# Tuning a nanobody against holo-[acyl-carrier-protein] synthase

The target is bacterial holo-[acyl-carrier-protein] synthase.

Target sequence: MIIGIGTDIVEIERIREMIARHGDHFLNRCFTPNEIEYAQRHRDSAVRFSGRWAAKEAVVKVLGTGFVQGITFHDIEVISLHTGQPTVQLSGEALQISQQLKIAEIKLTISHAREYATATAIGVSA

Starting nanobody, numbered sequentially rather than by an antibody scheme: QVQLVESGGGLVQAEGSLRLSCLVSGDISRYYFLGWYRQAPGKQREFVARIDSLGGTDYADSVRGRFTISKDNSKKTLYLQMGSLQPEDTAVYYCRLYTVYGYWGQGTQVTVSS

Folding the sequences together gives this model.
């Protein structure tokens, strides 16, 4: 059963500007070490960060809460299989809310075009 | 809800081998990652090996080339083949299954004597 659905779209240039302005402070606040390492393996890391950003926003919409009351970007980690397929790990407050909603699984997809990245997340019960 | 039962630990001489198993009560094909972690006395739990749902593997540098992770979906079992064991490999070994949540086994003791 579908418990919730979320989607988000973000301008890649917005993320590029935030990286340029704030550097490591922005990256460490919004992304896990694994996500930073993944994105920085590629020349245009802003595209990869934008996809992760959109994914975290989409997942928070599945939870129905937004980034409030202790939910942080670090609570939602995107981890790719060796094929590149994205998956989601939850921790902290996001994990607790997902358990209250009886979410057993979150399906995730990420796409980008020249100017935008988008993600869709679906929370599914057992 | 999900039950994980590790087995195969024990006492082994240095340079020896052991095979750990983790039997799962449910379908393991649905988990994005399955892995082994270990914790030596007085140390933090550390990553050992991981296999993803599509068969990709990753290893800690300290065990690469000596340990092999595998799974058998039909037997609902995750394996760790440990070779060329050293005293530094002495630890409690835990299996972990992961989708959106992580599940831990209770652990199995591996002791490598010199």
């Amino acid at each position: 059963m579908i418990i919730g659905i979320g989607t988000d779209i973000v301008e890649i240039e917005r993320i590029r500007e935030m990286i340029a302005r704030h550097g490591d402070h922005f990256l460490n606040r919004c992304f896990t070490p694994n996500e930073i390492e993944y994105a920085q393996r590629h020349r245009d890391s802003a595209v990869r960060f934008s996809g992760r950003w959109a994914a975290k926003e989409a997942v928070v919409k599945v939870l129905g809460t937004g980034f409030v009351q202790g939910i942080t970007f670090h609570d939602i980690e995107v981890i790719s299989l060796h094929t590149g397929q994205p998956t989601v790990q939850l921790s902290g407050e996001a994990l607790q809310i997902s358990q209250q909603l009886k979410i057993a699984e979150i399906k995730l997809t990420i796409s980008h075009a020249r100017e935008y990245a988008t993600a869709t997340a679906i929370g599914v019960s057992a | 809800q999900v039950q994980l039962v590790e087995s195969g630990g024990g006492l082994v001489q240095a340079e020896g081998s052991l095979r750990l198993s983790c039997l799962v009560s449910g379908d393991i094909s649905r988990y994005y990652f399955l892995g082994w972690y270990r914790q030596a006395p007085g140390k933090q739990r550390e990553f050992v090996a991981r296999i993803d749902s599509l068969g990709g593997t990753d290893y800690a540098d300290s065990v690469r080339g000596r340990f092999t992770i595998s799974k058998d979906n039909s037997k609902k079992t995750l394996y760790l083949q440990m070779g060329s064991l050293q005293p530094e490999d002495t630890a409690v070994y835990y299996c972990r299954l992961y989708t959106v949540y992580g599940y831990w086994g209770q652990g199995t003791q591996v002791t490598v004597s010199s």

Every structure and outcome below is a computed prediction that has not been checked by measurement.

## 1. Phe33→Lys + Ser53→Thr

For this binder, Phe33→Lys + Ser53→Thr is predicted to hinder binding severely. In the starting design, Phe33 in the CDR1 loop rests against the target's Ile79 and Leu81, while Ser53 in CDR2 only grazes that leucine. The variant has no reliable modelled position on the target. A charged lysine plausibly suits this greasy patch poorly, though the threonine may contribute too. The starting design stays.

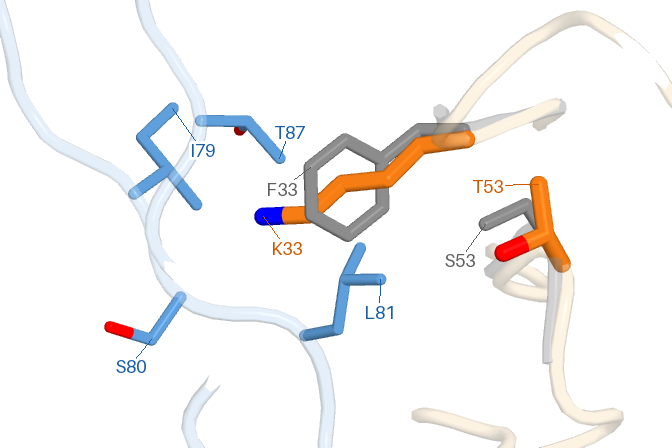
Phe33→Lys + Ser53→Thr laid onto the earlier pose, with old side chains in gray, new ones in orange, and target residues Ile79, Ser80, Leu81 and Thr87 in blue. Dashes in these pictures mark polar contacts in a single prediction; the discussion ignores those that don't recur across predictions.

## 2. Tyr98→Ser + Val100→Met

Compared with the best design so far, the binder carrying Tyr98→Ser + Val100→Met shows a predicted gain in affinity. Both positions are in CDR3. Where Tyr98 leaned on target Gln89, the small serine forms a hydrogen bond to it. Met100 keeps valine's backbone-to-backbone bond with target Leu90 and its packing against Leu90 and Ile106, and the longer side chain also reaches Ile103, Ala104 and Glu105.

These gains apparently outweigh some losses: binder Tyr32 gives up its bond to the backbone of target Ile106, and binder Tyr101 loses its contact with target Gln99 and its bond to the Ile103 backbone. Both replacements are carried forward.

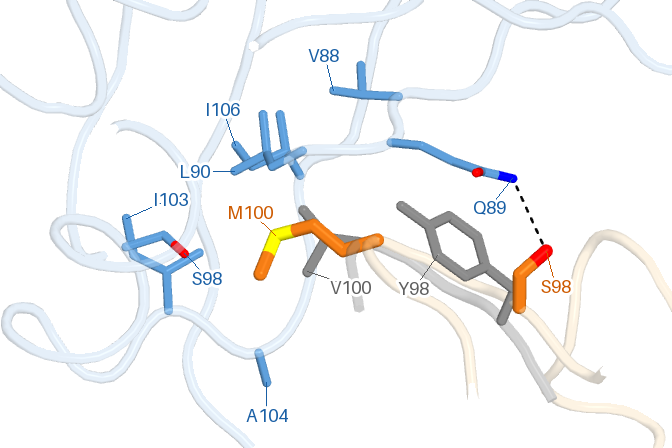
Tyr98→Ser + Val100→Met, with target residues including Gln89, Leu90, Ile103, Ala104 and Ile106.

## 3. Asp52→Glu + Leu54→Asn

Following Asp52→Glu + Leu54→Asn, the binder is expected to bind far more weakly. In CDR2, Asp52 sits against target Leu81 and His82, hydrogen bonding to the histidine's side chain and backbone, while Leu54 covers target Leu81 and Thr83. No dependable complex emerges for the variant, which is dropped. Glutamate keeps the charge but may be too long for those bonds, and asparagine offers little of leucine's nonpolar surface.

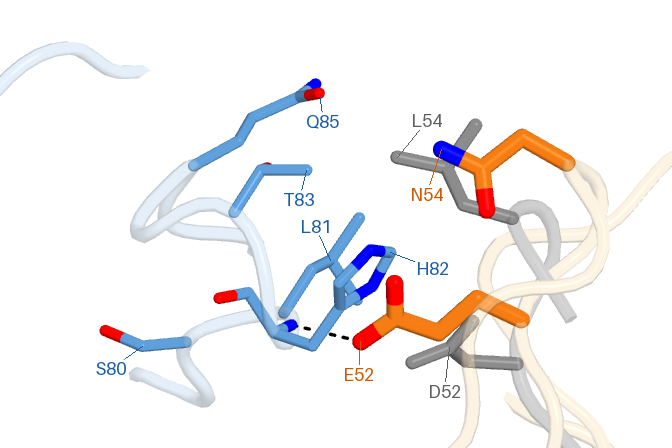
Asp52→Glu + Leu54→Asn beside target Ser80, Leu81, His82, Thr83 and Gln85.

## 4. Asp52→His + Leu54→His

Asp52→His + Leu54→His greatly hinders predicted binding. The compact aspartate at target His82 and the leucine over target Leu81 and Thr83 both become polar rings, and the binder's placement turns uncertain. The rings may be unable to reproduce either the hydrogen bond geometry or the hydrophobic fit. Neither is kept.

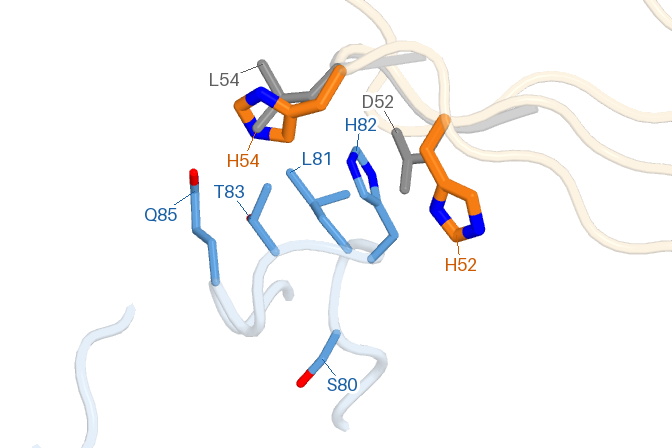
Asp52→His + Leu54→His superimposed on the earlier pose, near target Leu81, His82 and Thr83.

## 5. Gly56→Leu + Met100→Ile

Against the best design so far, the variant with Gly56→Leu + Met100→Ile shows a large loss of computed affinity. Binder Gly56, in CDR2, bonds through its backbone to target His82, and Met100 spans target Leu90 and Ile103 through Ile106. The variant cannot be placed with confidence and is discarded. A side chain at position 56 might distort the loop, or isoleucine might fit less well than flexible methionine.

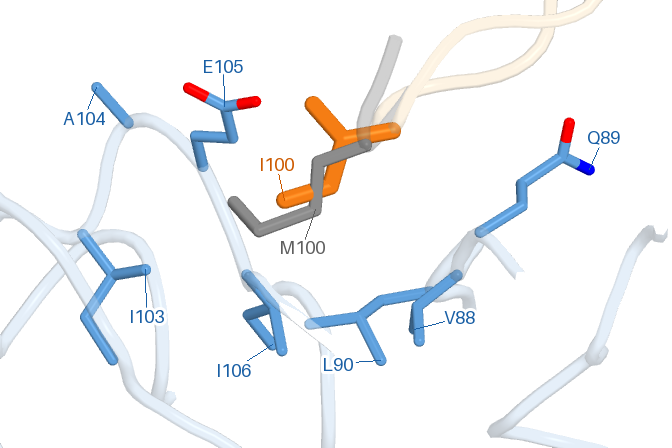
Met100→Ile among target residues Val88 to Leu90 and Ile103 to Ile106.

## 6. Leu54→Asn + Tyr101→Trp

After Leu54→Asn + Tyr101→Trp, modelled binding is much weaker. Before the change, binder Leu54 contacts target Leu81 and Thr83, and Tyr101 in CDR3 lies against target Leu95. Afterwards there is no trustworthy arrangement to inspect. Asn54 again appears in a poor variant, which hints that this spot prefers a nonpolar residue, but tryptophan's bulk could also be responsible. The pair is set aside.

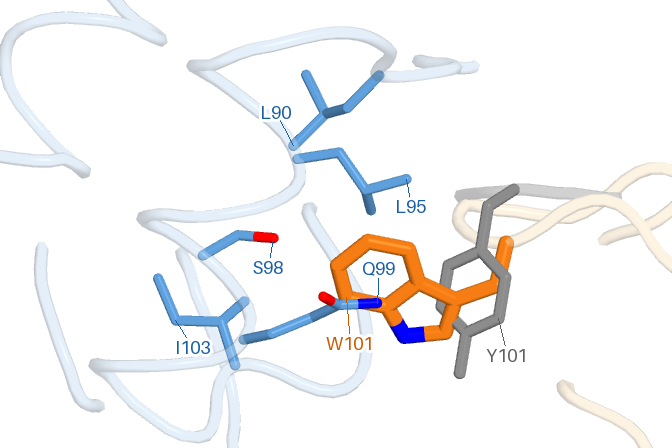
Tyr101→Trp laid onto the earlier pose, with target Leu90, Leu95, Ser98, Gln99 and Ile103.

## 7. Asp52→Asn + Ser98→Thr

For this binder, Asp52→Asn + Ser98→Thr is predicted to be a major hindrance to binding. Both are conservative replacements, but both alter hydrogen bonding residues: Asp52 partners target His82, and binder Ser98 partners target Gln89. Asparagine removes a charge and turns an acceptor oxygen into a donor group, while threonine adds a methyl beside the hydroxyl. Either might explain why the variant finds no clear docking position. Neither is retained.

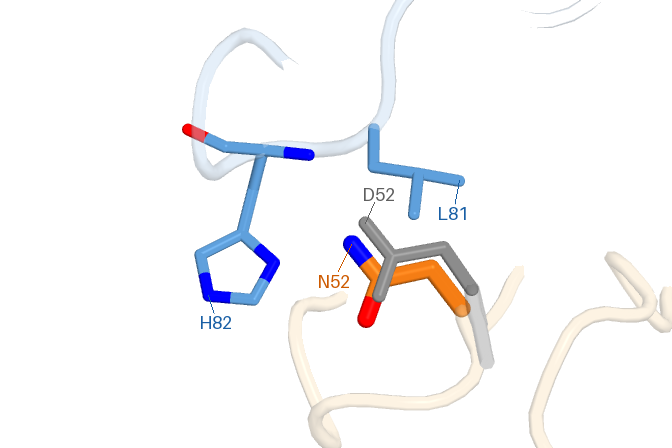
Asp52→Asn overlaid on the earlier pose beside target Leu81 and His82.

## 8. Leu54→Ile + Gly55→Ser

Relative to the best design so far, Leu54→Ile + Gly55→Ser brings a loss of predicted affinity. Ile54 still covers target Leu81 and Thr83 and now meets His82 as well, while binder Asp52 stops packing against that histidine. Position 55, also in CDR2, only brushes it as either glycine or serine. Isoleucine branches closer to the backbone and may disturb the local fit despite staying hydrophobic. The variant is not kept.

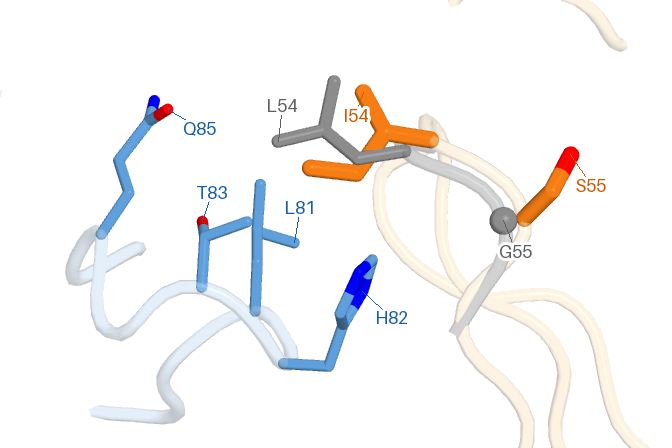
Leu54→Ile + Gly55→Ser with target Leu81, His82, Thr83 and Gln85.

## 9. Gly55→Asn + Thr99→Ser

Following Gly55→Asn + Thr99→Ser, the binder is predicted to bind more strongly. Before and after, position 55 makes only glancing contact with target His82, as does CDR3 position 99 with target Val88 and Gln89. The new contacts appear elsewhere: binder Tyr32 reaches target Leu81, and binder Phe33 reaches target Ser80. The loops may settle differently, though the benefit cannot be assigned to either replacement. Both are carried forward.

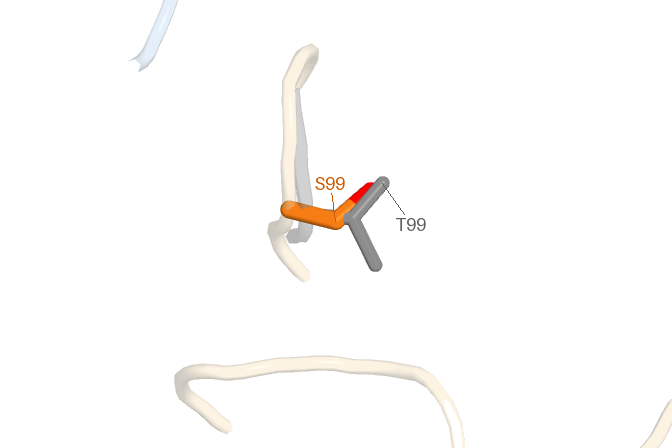
Thr99→Ser, with no target residue close enough to be drawn.

## 10. Asp52→Thr + Leu54→Met

Asp52→Thr + Leu54→Met is expected to hinder binding greatly. Methionine preserves the hydrophobic character that Leu54 presents to target Leu81 and Thr83, but threonine's hydroxyl is probably a poor substitute for aspartate at target His82. No convincing complex forms, and the variant is dropped. Every replacement of Asp52 so far has ended this way, although each came with a second change.

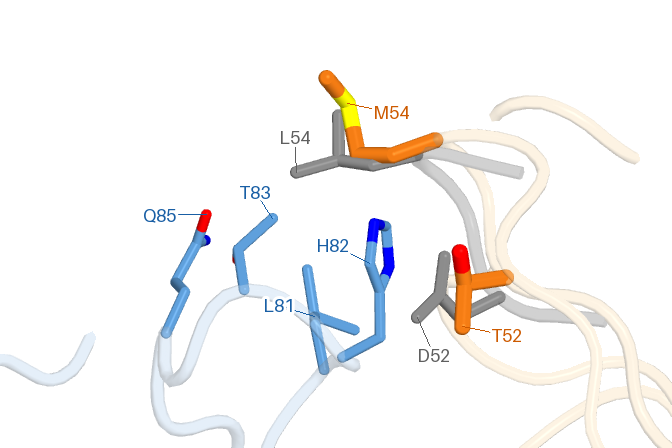
Asp52→Thr + Leu54→Met placed on the earlier pose, with target Leu81, His82, Thr83 and Gln85.

## 11. Phe33→Glu + Tyr101→Trp

Compared with the best design so far, the binder carrying Phe33→Glu + Tyr101→Trp shows a steep fall in modelled affinity. Phe33 had covered target Ile79, Ser80 and Leu81, and Tyr101 had met target Leu95. The new contacts are too uncertain to read. Burying a carboxylate against nonpolar side chains is generally costly, and tryptophan may again be too large. Both original aromatics stay.

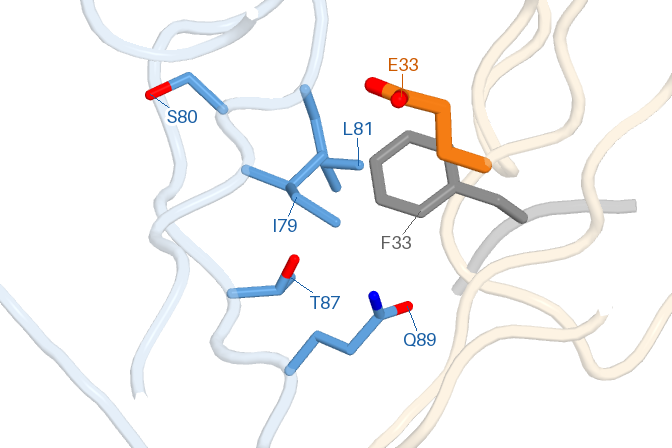
Phe33→Glu near target Ile79, Ser80, Leu81, Thr87 and Gln89.

## 12. Phe33→Leu + Ser99→Thr

With Phe33→Leu + Ser99→Thr, predicted binding is far weaker. The variant has no well-defined place on the target and is discarded. Position 99 only skims target Val88 and Gln89, and earlier designs docked with threonine there, so suspicion leans toward Leu33, without proof. Hydrophobicity alone may not be enough at target Ile79 to Leu81, which seems to suit phenylalanine's broad, flat ring.

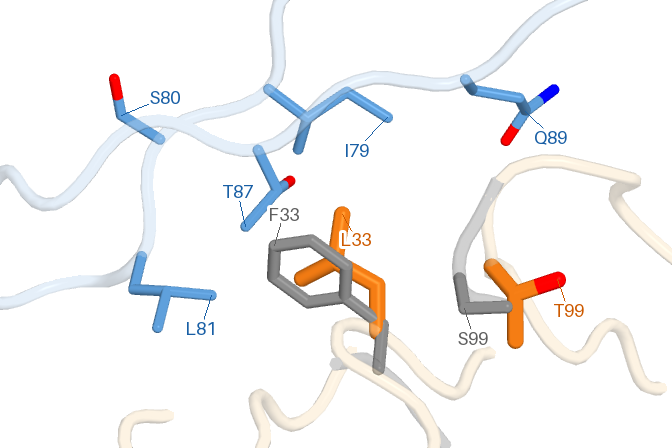
Phe33→Leu + Ser99→Thr with target Ile79, Ser80, Leu81, Thr87 and Gln89.

## 13. Ser99→Gly + Tyr101→Leu

For this binder, Ser99→Gly + Tyr101→Leu hinders computed binding. Leu101 still contacts target Leu95, and Gly99 remains at the fringe of target Val88 and Gln89. However, the binder's Arg96 and Ser98 both lose their hydrogen bonds to Gln89. A flexible glycine or the loss of the ring could shift CDR3 enough to break them. The best design so far is unchanged.

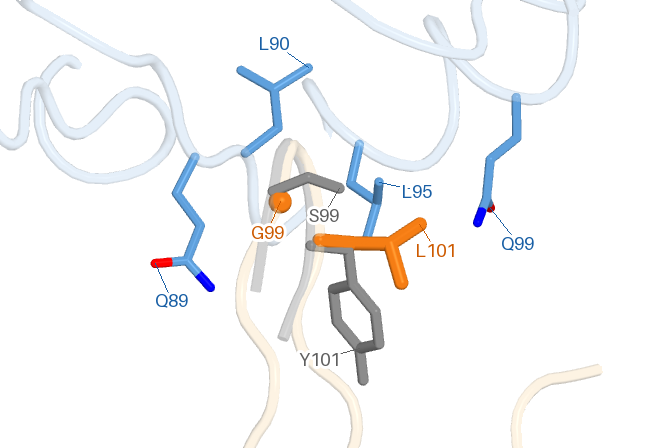
Ser99→Gly + Tyr101→Leu beside target Gln89, Leu90, Leu95 and Gln99.

## 14. Leu34→Met + Met100→Thr

Against the best design so far, the variant with Leu34→Met + Met100→Thr gains predicted affinity. Position 34 in CDR1 has no lasting target contact in either form. Thr100 gives up target Ile103 and Ala104, keeps the backbone bond with Leu90 and the packing against Leu90, Glu105 and Ile106, and adds a hydrogen bond to the Ile106 backbone.

Next door, binder Tyr101 gains contact with target Ser98 and Gln99, including a hydrogen bond to that serine. Threonine may satisfy a polar backbone group while leaving the tyrosine more room, although Met34 could help indirectly. Both replacements are carried forward.

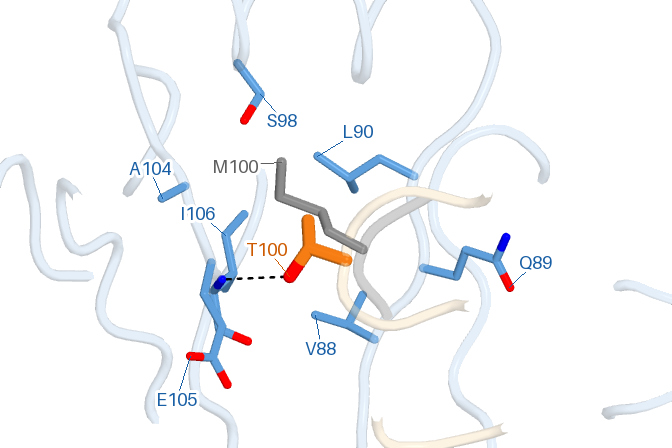
Met100→Thr with target residues including Leu90, Ser98, Glu105 and Ile106.

## 15. Phe33→Asn + Thr100→Trp

Following Phe33→Asn + Thr100→Trp, the binder is expected to hold the target much more weakly. Asparagine removes the ring lying across target Ile79 to Leu81. Tryptophan removes the hydroxyl suited to the backbone of target Ile106 and probably crowds the space beside Leu90. The variant yields no credible binding geometry in which to check either explanation, and it is not kept.

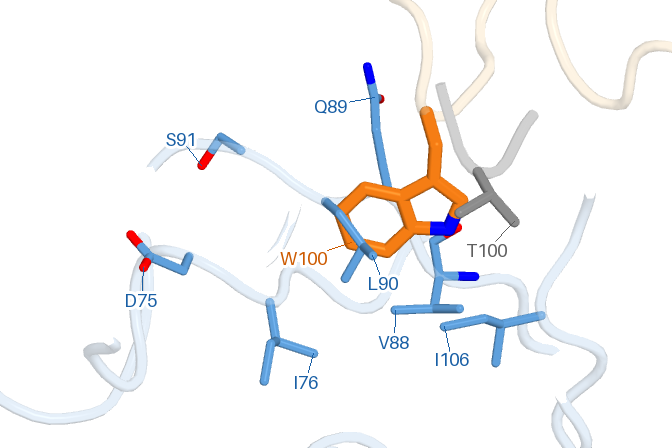
Thr100→Trp laid onto the earlier pose, with target residues including Val88, Gln89, Leu90 and Ile106.

## 16. Asn55→Leu + Thr100→Asn

Asn55→Leu + Thr100→Asn is predicted to hinder binding sharply. Binder Asn55 scarcely meets target His82, whereas Thr100 is closely engaged with target Leu90, Glu105 and Ile106. Asparagine can form hydrogen bonds but lacks the nonpolar surface shared by valine, methionine and threonine, and Leu55 may be left exposed to water. With the variant's position unresolved, these remain guesses. Neither replacement stays.

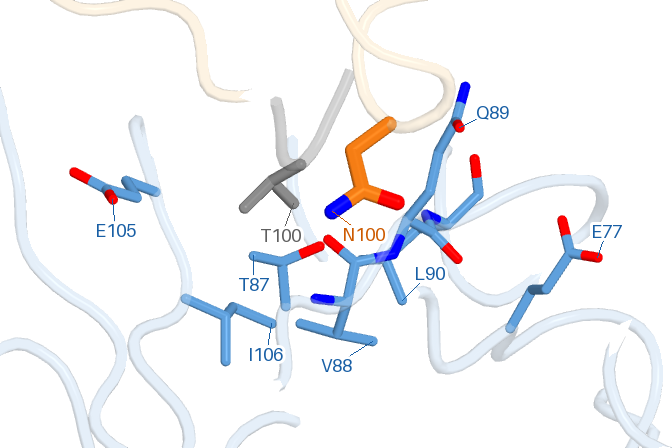
Thr100→Asn superimposed on the earlier pose, near target Val88, Leu90, Glu105 and Ile106.

## 17. Phe33→His + Thr100→Met

Relative to the best design so far, the binder carrying Phe33→His + Thr100→Met shows a large predicted loss of affinity. His33 still touches target Ile79 and forms hydrogen bonds to its backbone and to Thr87, but no longer covers Ser80 or Leu81. Met100 regains target Ile103 and Ala104 while losing the bond to Ile106, and binder Tyr101 lets go of target Ser98 and Gln99.

This fits the idea that methionine competes with the tyrosine for room. It also suggests that new hydrogen bonds need not repay lost packing. The variant is dropped.

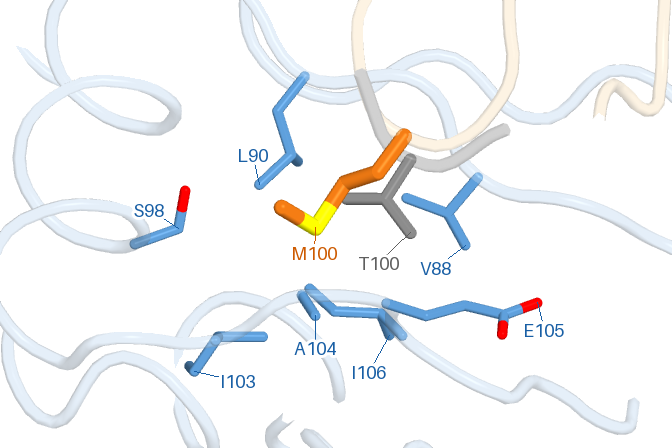
Thr100→Met among target Val88, Leu90, Ser98 and Ile103 to Ile106.

## 18. Tyr32→Gly + Ser99→Gly

After Tyr32→Gly + Ser99→Gly, computed binding is far weaker. In the best design so far, Tyr32 in CDR1 lies against target Leu81, Thr87 and Glu105 and hydrogen bonds to the glutamate, while Ser99 hardly reaches target Val88 and Gln89. Removing the ring while making both loops more flexible plausibly explains why no settled complex appears. Neither glycine is kept.

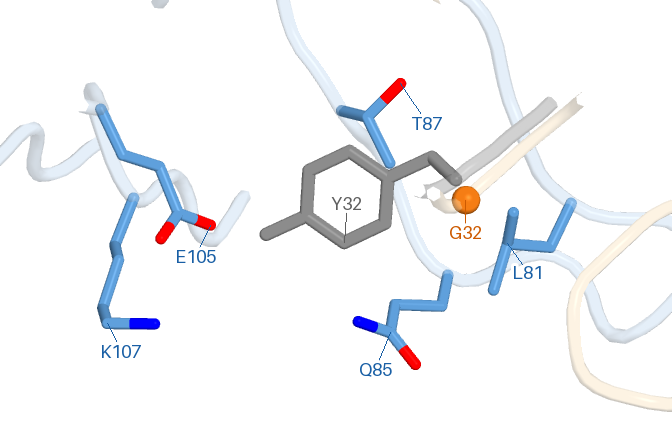
Tyr32→Gly overlaid on the earlier pose, with target Leu81, Gln85, Thr87, Glu105 and Lys107.

## 19. Asn55→Phe + Gly102→Thr

For this binder, Asn55→Phe + Gly102→Thr is predicted to hinder binding. Old and new residues alike make only marginal contact, position 55 with target His82 and CDR3 position 102 with target Gln89. The contacts do not explain the loss, and the variant is set aside.

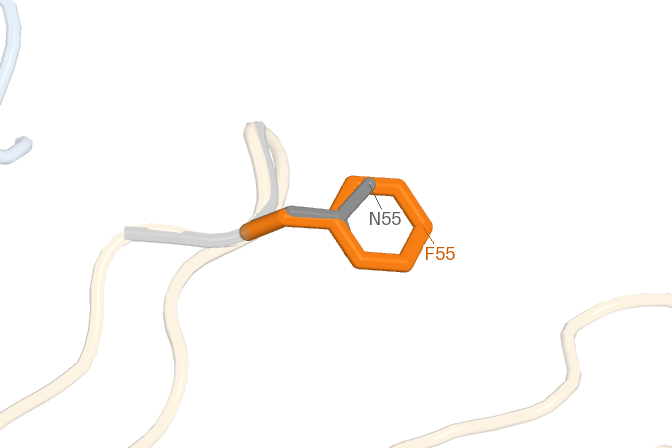
Asn55→Phe, with no target residue near enough to appear.

## The final design

The overall best is variant 14, which differs from the start by Leu34→Met + Gly55→Asn + Tyr98→Ser + Thr99→Ser + Val100→Thr. It is predicted to bind far better than the starting nanobody, with a confidently modelled interface.

Final sequence: QVQLVESGGGLVQAEGSLRLSCLVSGDISRYYFMGWYRQAPGKQREFVARIDSLNGTDYADSVRGRFTISKDNSKKTLYLQMGSLQPEDTAVYYCRLSSTYGYWGQGTQVTVSS

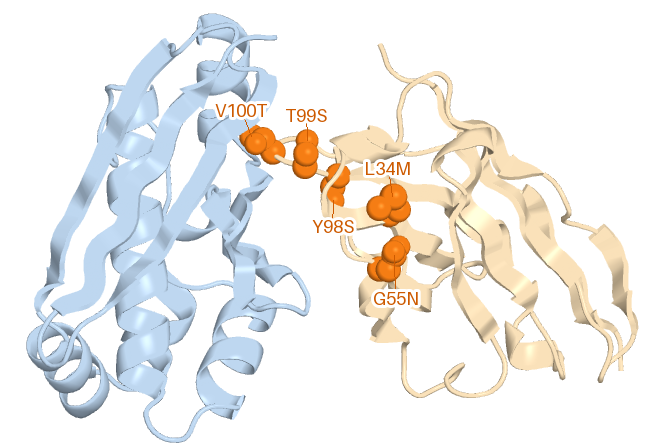
The whole final complex, with the target in pale blue, the binder in pale orange, and side chains that differ from the start as orange spheres.

## What this target wants from a binder

Because replacements always came in pairs, preferences at single positions are inferences.

In CDR1, the predictions favor aromatic rings against the target's strands: binder Tyr32 at Leu81, Thr87 and Glu105, and binder Phe33 across Ile79 to Leu81. Every variant with a charged, polar or aliphatic residue at position 33 fares much worse.

In CDR2, they favor Asp52 and the Gly56 backbone as hydrogen bond partners for target His82, with Leu54 covering target Leu81 and Thr83. Even variants with close relatives at 52 or 54 lose predicted affinity.

In CDR3, they favor small serines at 98 and 99, followed by a threonine that pairs its backbone with target Leu90 and both touches and hydrogen bonds to target Ile106. Binder Tyr101 then lies along the target helix at Leu95, Ser98 and Gln99. Outside the main contacts, binder Met34 and Asn55 accompany gains for unclear reasons.

The predictions argue against stripping the CDR1 rings, replacing Asp52, making position 54 polar, or placing tryptophan at 100 or 101. They favor keeping those anchors and adjusting the residues around them.